Side-chain replacements in an antibody Fv against RsfS

The target was the bacterial ribosomal silencing factor RsfS.

Target sequence: MSIATSPVMPTTTPKLPSSLERAIACARTASQNKATDILVLDLTKITVIFDYFVISTGTSRRQIHAIAEDTDATMRSLGDHRDSIEGYEASKWILQDYGDVLVHVFDPETRDYYKLEELWADAPRIDWQNA

Starting Fv, with VH and VL each numbered sequentially: VH: QVQLVQSGAEVKKPGASVKVSCKASGYTFLRYYINWVRQAPRQGLEWMGMINLFLDSIRYAQKFKDRVTMTRDTSTSTVYMELSSLRSEDTAVYYCARAPITLVPLRAFDYWGQGTLVTVSS VL: DIVMTQTPLSLSVTPGQPASISCRSSESSRREKRQLLLYWYLHKPGQPPQLLIYLASNLYSGVPDRFSGSGSGTDFTLKISRVEAEDVGVYYCMQIFSLPSTFGGGTKVEIK

Predicted structure:
């Protein structure tokens, strides 16, 4: 494989934005795709392994795919890349793992069944809309 | 009490298939991955793949991708691993092990099945 | 795939003496916070493997404090301060930095 069409312009790769900035960008991306029940959970004081969960809900496979795909595009534009993705085919719960930011996209039934935000109820919620 | 109970030992001929079951009890079945790990005689542990039981989403180790199939039956809380086109080097003890879904990427295998010996001989 | 190399392959220990097992990975996570995603298991004769250490250095519930783990990145160590007869078995490290998860080759611990 050749990606000979890589950008020819010299780039100074900017320092990766903070995990908070990237989490907020993911939440805004979900909002732009009309996701509901969007949460950004701050896990930085609870665990050393990851910093933020971004949780959202879509109501159709098409919408859930769009949220996930646009999230990945947003993170790539910020200089990050996805370590892994899970659940894309079924689109009941997609987990996109960016290391310190984990993005969860649920359908409504699965969101209610797992109640992921209740497992992490001690995590402060970030006001991503007014950042 | 968390338990993973596997099906009994099997003897197979080369070219056959084997299907090993792993029945879970004592915990919320759909909140965990089930991983499959094998150990050939005088060898170490080898991860074969995992299944997310809620999403029915599966990752296979590349070595086994063309020969392994993992499935689940949520009504019986049972996971199956089927290995086809068996060879003598597939003789091993096969283990299932759970890992929490909600703690990805912290996938520690905290409970293991008792193991299933599969012997492949002509 | 990440290759996990354990040394020594086997260890014969006088009861009450310390033991040390090394585990080295061929690469580490590019995520600094993920460089601690290493686990230690003990496979005792006649039992399934059991978790001893998670996240490189944390003792799993019920594991005696004579066990300790350390390291990050590519180099990890399991130590037993005073080996007892119940510690006999094969010790494995396992990485979960990357899929597929991979185990070290094992270190057999025996009593002299």
């Amino acid at each position: 494989m050749s990606i000979a069409t890589s950008p020819v312009m010299p780039t100074t790769t900017p320092k990766l934005p903070s995990s908070l900035e990237r989490a907020i960008a993911c939440a805004r991306t979900a909002s732009q795709n009309k996701a509901t029940d969007i949460l950004v959970l701050d896990l930085t004081k609870i665990t050393v392994i990851f910093d933020y969960f971004v949780i959202s809900t879509g109501t159709s496979r098409r919408q859930i795919h769009a949220i996930a795909e646009d999230t990945d595009a947003t993170m790539r534009s910020l200089g990050d890349h996805r370590d892994s993705i899970e659940g894309y085919e079924a689109s009941k719960w997609i987990l996109q793992d960016y290391g310190d930011v984990l993005v969860h996209v649920f359908d409504p039934e699965t969101r209610d069944y797992y109640k992921l935000e209740e497992l992490w109820a001690d995590a402060p919620r970030i006001d991503w809309q007014n950042a | 009490q968390v338990q993973l109970v596997q099906s009994g030992a099997e003897v197979k001929k080369p070219g056959a298939s084997v299907k090993v079951s792993c029945k879970a009890s004592g915990y919320t079945f759909l909140r965990y991955y089930i991983n499959w790990v094998r150990q050939a005689p005088r060898q170490g542990l080898e991860w074969m793949g995992m299944i997310n039981l809620f999403l029915d989403s599966i990752r296979y180790a590349q070595k086994f991708k063309d020969r392994v199939t993992m499935t689940r039956d949520t009504s019986t809380s049972t996971v199956y691993m089927e290995l086809s086109s068996l060879r003598s080097e597939d003789t091993a003890v096969y283990y299932c092990a759970r890992a929490p879904i909600t703690l990805v990427p912290l996938r520690a295998f905290d409970y293991w099945g008792q193991g299933t010996l599969v012997t492949v001989s002509s | 795939d990440i290759v996990m190399t354990q040394t020594p392959l086997s260890l014969s220990v006088t009861p009450g003496q310390p033991a040390s097992i090394s585990c080295r990975s061929s690469e580490s996570s590019r995520r600094e916070k993920r460089q601690l995603l290493l686990y230690w298991y003990l496979h005792k004769p006649g039992q399934p493997p059991q978790l001893l250490i998670y996240l490189a250095s944390n003792l799993y519930s019920g594991v005696p404090d004579r066990f300790s783990g350390s390291g990050s990145g590519t180099d990890f160590t399991l130590k037993i301060s005073r080996v007892e007869a119940e510690d006999v078995g094969v010790y494995y490290c396992m990485q979960i930095f990357s899929l597929p998860s991979t185990f070290g080759g094992g270190t057999k611990v025996e009593i002299k």

All structures and binding outcomes described here were predicted by computation, not measured.

The first trial made the replacement VH L106R in CDR-H3, and predicted engagement of the target remained about the same. VH Leu106 had rested against target Ile49, which the arginine only grazed. The binder shifted, bringing VH Leu55 against target Gly87 while CDR-H3 lost contacts with target Leu95, Leu116 and Trp120. The contacts did not explain why these hydrophobic losses were tolerated. The starting design remained the current lead.

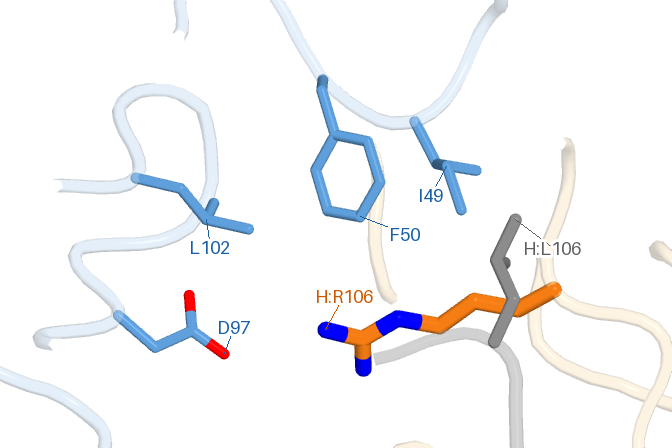
VH L106R beside target Ile49, Phe50, Asp97 and Leu102, with the old side chain in gray, the new one in orange and target residues in blue. Here and below, any dashes link polar atoms that lie close in one sampled model; the text counts only contacts that most of the models share.

The second trial tested VL R34L in CDR-L1. Benchmarked against the current lead, the variant ranked lower for predicted binding. VL Arg34 had formed a salt bridge with target Asp97 and lain against target Gly99, hydrogen bonding to its backbone. A leucine side chain can supply neither polar interaction, a likely reason for the decline, although the variant could not be placed reliably on the target.

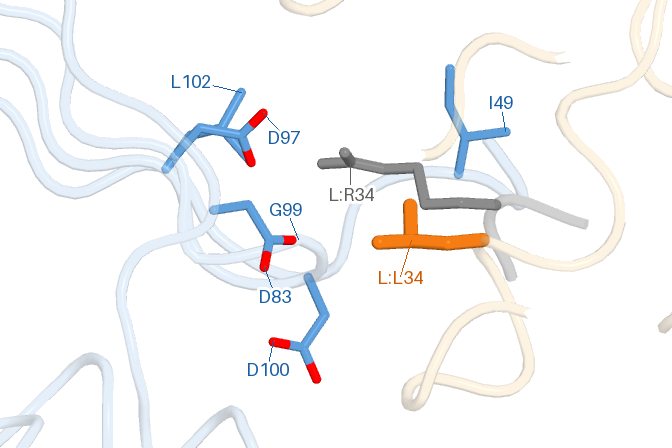
VL R34L near target Asp83, Asp97 and Gly99.

With VH L30Y in CDR-H1, the binder of the third trial was predicted to grip the target less well. VH Leu30 had made a backbone hydrogen bond to target Tyr114. Tyrosine could in principle keep such a bond, so its bulk may have disturbed the loop, but the modeled complex was too uncertain to show a cause.

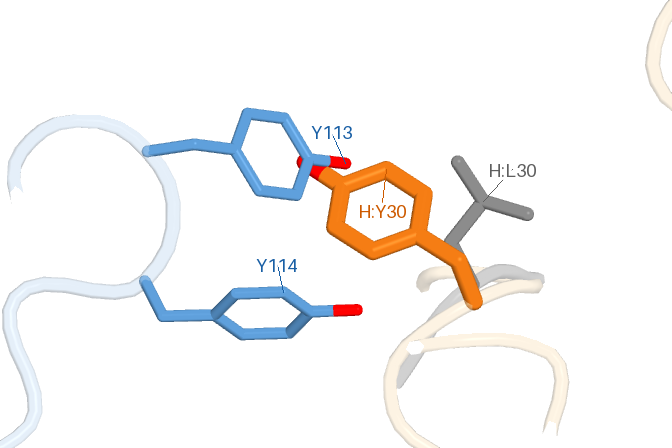
VH L30Y near target Tyr113 and Tyr114, with the variant laid onto the earlier design's pose.

Introduced in the fourth trial, VL R34Q lowered the expected affinity. Glutamine can donate hydrogen bonds, but it lacks the charge with which VL Arg34 had paired with target Asp97. No dependable binding geometry emerged, and the result suggested that polarity alone was not enough here.

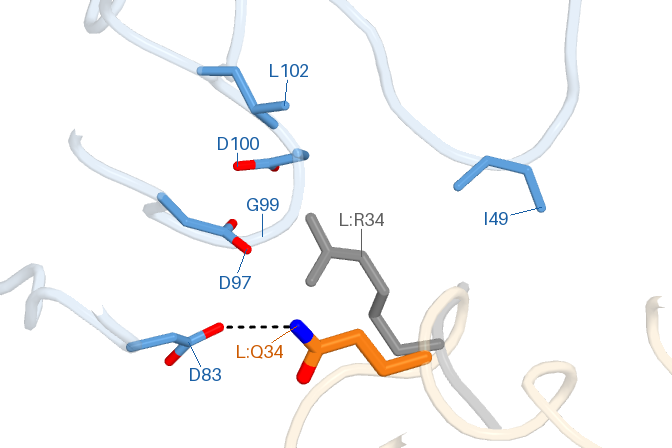
VL R34Q near target Asp83, Asp97 and Gly99.

The fifth trial made VL R31S in CDR-L1, and modeled engagement of the target waned. VL Arg31 had formed salt bridges with target Asp80 and Asp83 and hydrogen bonds to the backbone of target His81 and Tyr98. The variant's own contacts were uncertain, but serine is uncharged and probably too short to span this network. Those interactions apparently outweighed any repulsion between the arginine and nearby target Arg22.

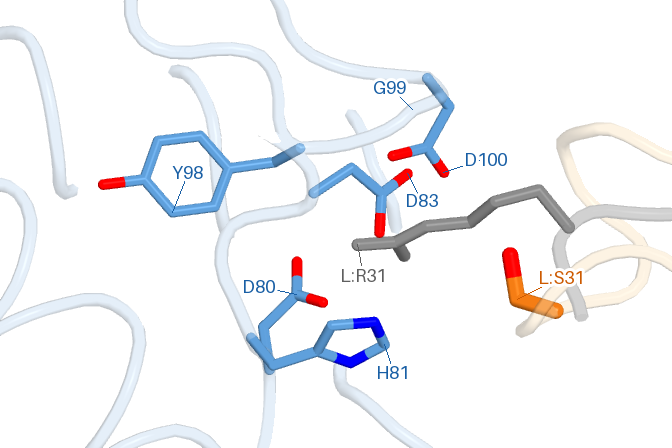
VL R31S with target Asp80, His81, Asp83 and Tyr98.

In the sixth trial, VL R34Y ranked below the current lead for predicted binding. The model gave no trustworthy placement for the variant. An aromatic ring with a hydroxyl seemed unable to stand in for the arginine's links to target Asp97 and Gly99. Leucine, glutamine and tyrosine differ widely in shape and polarity, so their shared lack of positive charge was the simplest explanation.

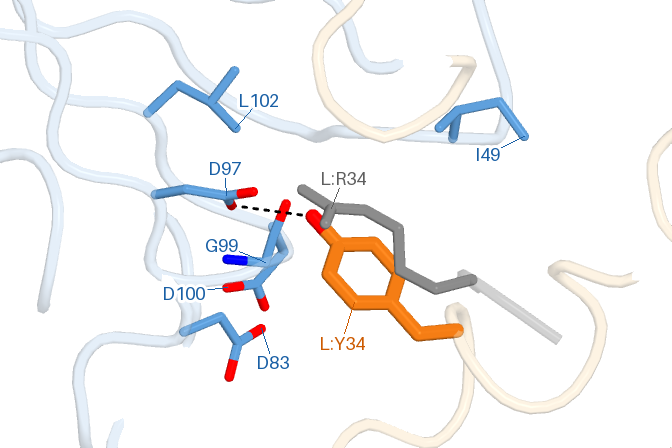
VL R34Y near target Asp83, Asp97 and Gly99.

The seventh trial combined VH R31F in CDR-H1 with VL L55A in CDR-L2, and the binder was predicted to grip the target better. VH Arg31 had leaned on target Tyr114, and phenylalanine kept that contact while also reaching target Leu119. VL Leu55 had touched target Ile49, whereas alanine found no consistent partner. In CDR-H3, VH Leu103 moved from target Trp120 to Ile49, VH Val104 moved from target Leu95 to Trp120, and VH Thr102 left target Leu116. A phenyl ring plausibly suited its aromatic and aliphatic neighbors better than a charged group, but neither replacement was tested alone, so neither could be credited. Both were carried forward in the current lead.

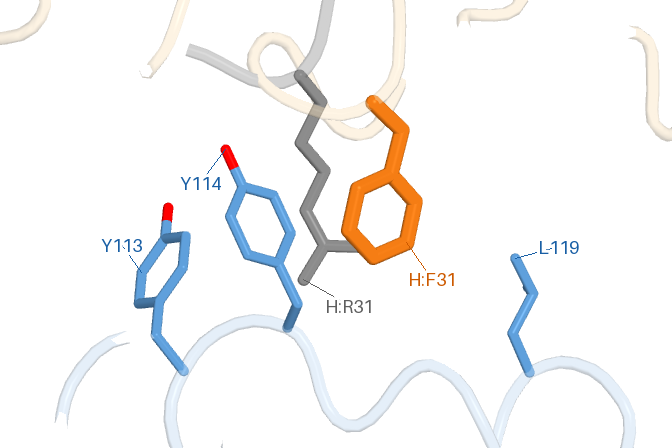
VH R31F beside target Tyr113, Tyr114 and Leu119.

Introduced into CDR-H3 in the eighth trial, VH T102E greatly improved the computed affinity. The threonine had only brushed target Phe50, Phe53, Leu102 and His104. With the binder in a shifted position, glutamate lay against target Phe53, Trp93, Tyr114, Leu116 and Trp120 and hydrogen bonded to that tyrosine. VH Leu103 and Val104 returned to target Trp120 and Leu95, respectively, and VH Ile101 also gained contact with target Leu95.

An acid is not an obvious fit among such nonpolar residues. Its methylene groups can nevertheless lie against rings while its carboxylate accepts hydrogen bonds, and its extra length probably filled a site that threonine could not. The replacement joined the current lead.

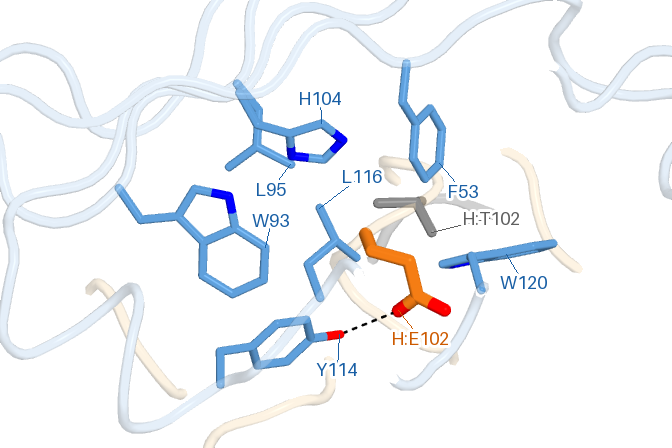
VH T102E among target Phe53, Trp93, Tyr114, Leu116 and Trp120.

The ninth trial paired VL K33I with VL R34V in CDR-L1, and predicted engagement fell sharply. VL Lys33 had formed a salt bridge with target Asp51, hydrogen bonded to the backbone of target Val48, and run alongside target Ile49, Phe50 and Asp100. VL Arg34 had by then paired with both target Asp83 and Asp97. The variant could not be positioned with any certainty. Removing two positive charges from an acidic surface was the likely cause, although the share due to each replacement was unknown.

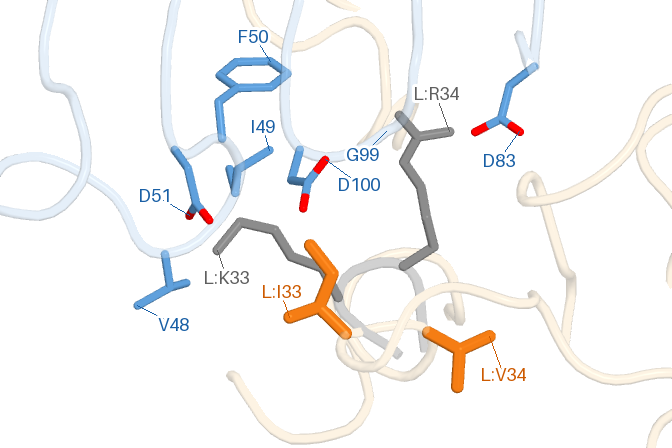
VL K33I and VL R34V with target Val48, Ile49, Phe50, Asp51, Asp83 and Gly99.

The tenth trial tested VH I101G in CDR-H3. Set against the current lead, it ranked far lower for modeled binding. The isoleucine had sat against target Trp93 and Leu95, whereas glycine made only a glancing contact with target Phe50. The binder shifted, and although VH Leu55 took up the isoleucine's former partners, VH Tyr33 lost its hydrogen bond to target Glu86. Glycine probably both removed a hydrophobic support and loosened the loop.

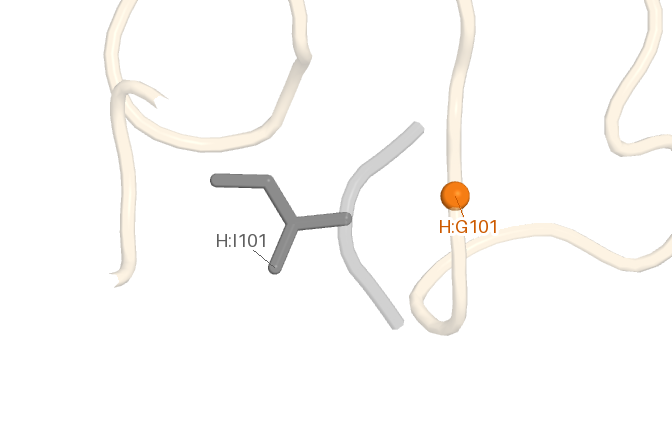
VH I101G, with the old binder laid onto the new pose and no target residue close enough to be drawn.

With VL L99Y in CDR-L3, the binder of the eleventh trial was expected to hold the target about as well as before. Neither leucine nor tyrosine made a lasting contact with the target, consistent with a position outside the interface. The replacement was not kept.

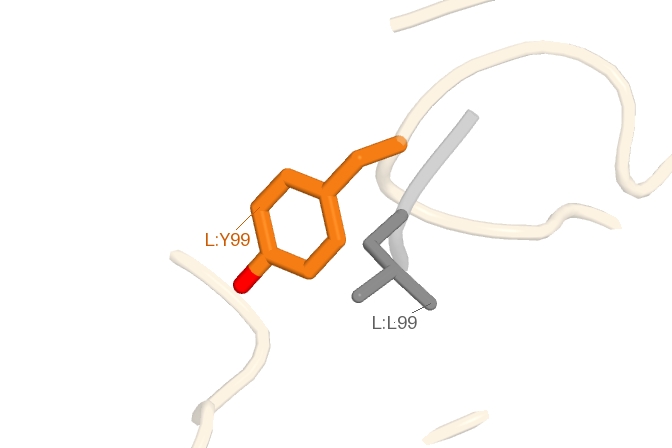
VL L99Y, with no target residue near enough to be drawn.

In the twelfth trial, introducing VH R107Y into CDR-H3 gave a much higher predicted affinity. The arginine had scarcely reached target Ile49, but tyrosine settled against it. Contacts also appeared between VH Leu103 and target Ile49, VL Lys33 and target Asp51, and VL Ala55 and target Val48. The ring probably offered the isoleucine a better nonpolar surface and helped both chains close around this target loop. The variant became the current lead.

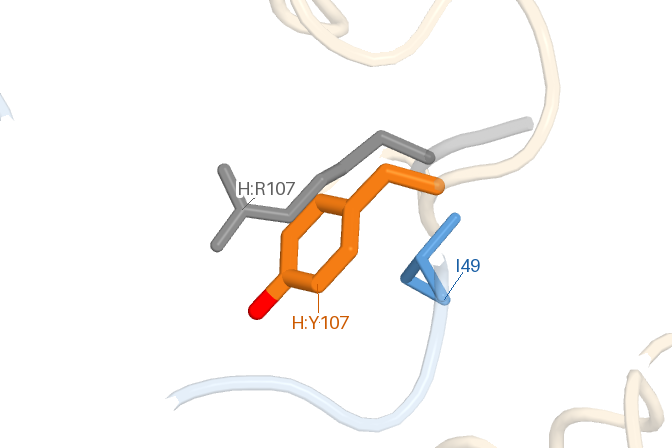
VH R107Y beside target Ile49.

The thirteenth trial made VH V104T in CDR-H3, and computed engagement weakened. Valine had nestled among target Phe50, Leu95 and Leu102. Threonine exchanged the contact with target Leu95 for one with Asp97. VL Asn58 gained contact with target Val48, but VH Leu103 lost target Ile49, and VH Leu106 lost target Ile49 and Phe50. Since valine and threonine are nearly the same shape, the likely cost was a hydroxyl in place of a methyl group on a hydrophobic patch.

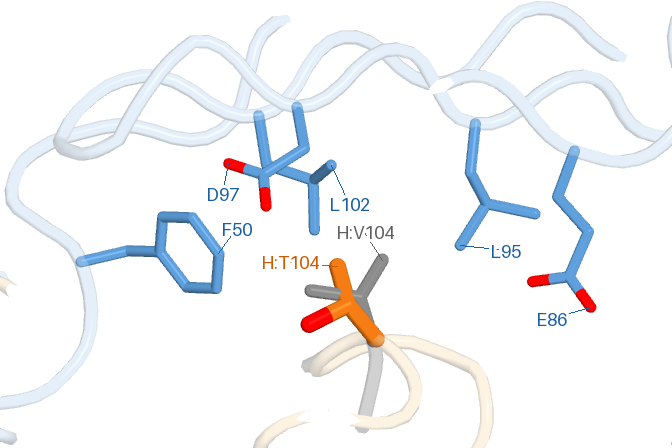
VH V104T with target Phe50, Leu95, Asp97 and Leu102.

The fourteenth trial combined VH L103I in CDR-H3 with VL L99Y, and the variant ranked far below the current lead for predicted binding. VH Leu103 had contacted target Ile49, Phe53 and Trp120, and isoleucine traded the first of these for target Phe50. VL Tyr99 again found no steady partner. VH Glu102 gained a backbone hydrogen bond to target His104, but VH Leu106 lost target Ile49 and VL Lys33 lost its hydrogen bond to target Val48. These changes suggested a poorer fit around that target loop, though this trial alone could not separate the two replacements.

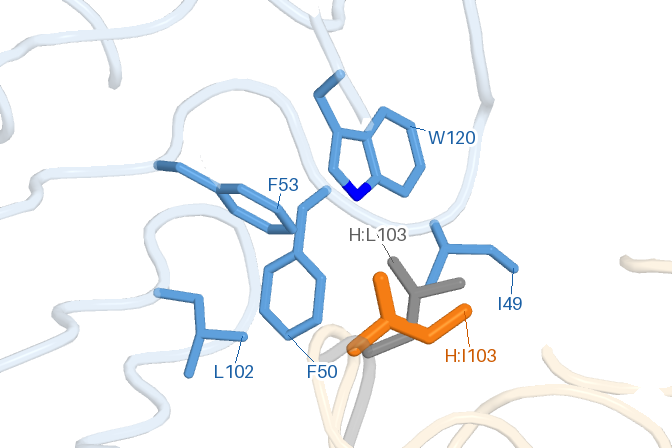
VH L103I in the double variant, with target Ile49, Phe50, Phe53 and Trp120.

With VH L103I alone, the binder of the fifteenth trial was predicted to grip the target far less well than the current lead. Isoleucine touched target Phe50 and Phe53 but lacked leucine's contacts with target Ile49 and Trp120. The backbone hydrogen bond between VH Glu102 and target His104 reappeared without making up the loss. This replacement was therefore sufficient for a large decline. In both variants the residue lost target Ile49, suggesting that branching closer to the backbone gave the wrong shape despite equal size.

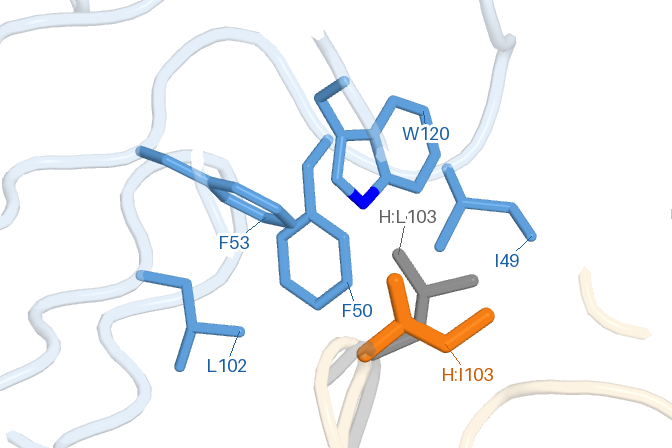
VH L103I alone, with target Ile49, Phe50, Phe53 and Trp120.

The best design overall came from the twelfth trial and carried VH R31F, VH T102E, VH R107Y and VL L55A. It ranked far above the starting design for predicted binding, and its interface was modeled with confidence.

Final sequence: VH: QVQLVQSGAEVKKPGASVKVSCKASGYTFLFYYINWVRQAPRQGLEWMGMINLFLDSIRYAQKFKDRVTMTRDTSTSTVYMELSSLRSEDTAVYYCARAPIELVPLYAFDYWGQGTLVTVSS VL: DIVMTQTPLSLSVTPGQPASISCRSSESSRREKRQLLLYWYLHKPGQPPQLLIYAASNLYSGVPDRFSGSGSGTDFTLKISRVEAEDVGVYYCMQIFSLPSTFGGGTKVEIK

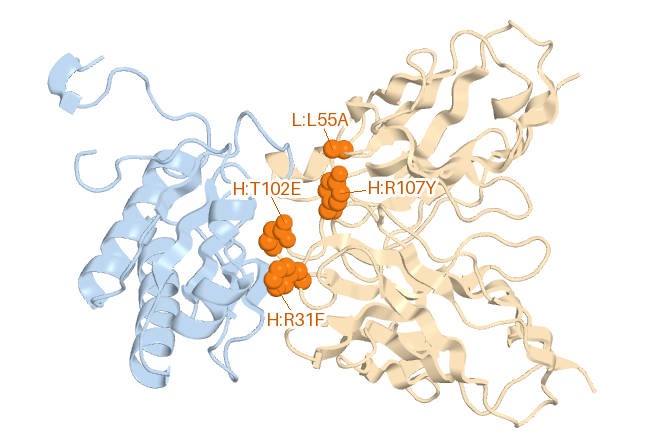
The final complex, with the target in pale blue, the binder in pale orange and the side chains that differ from the start as orange spheres.

The predictions favored a binder that met the hydrophobic surface of RsfS with a closely fitted CDR-H3. VH Ile101 covered target Trp93 and Leu95, VH Leu103 spanned target Ile49, Phe53 and Trp120, and VH Val104 met target Phe50, Leu95 and Leu102. The largest predicted gains came from VH Glu102, which in the final model hydrogen bonded to target Tyr114 and Trp120, and from the ring of VH Tyr107 against target Ile49. Around this core, VH Phe31 lay against target Tyr113 and Tyr114, while VH Tyr33 and Asn52 hydrogen bonded to target Glu86.

For the acidic surface formed by target Asp51, Asp80, Asp83 and Asp97, the predictions favored long, positively charged side chains in CDR-L1, namely VL Arg31, Arg34 and probably Lys33, which was never replaced alone. They disfavored neutralizing that loop, as well as tyrosine at VH 30, glycine at VH 101, isoleucine at VH 103 and threonine at VH 104. Within the hydrophobic core, even small changes in branching or polarity were costly to predicted binding.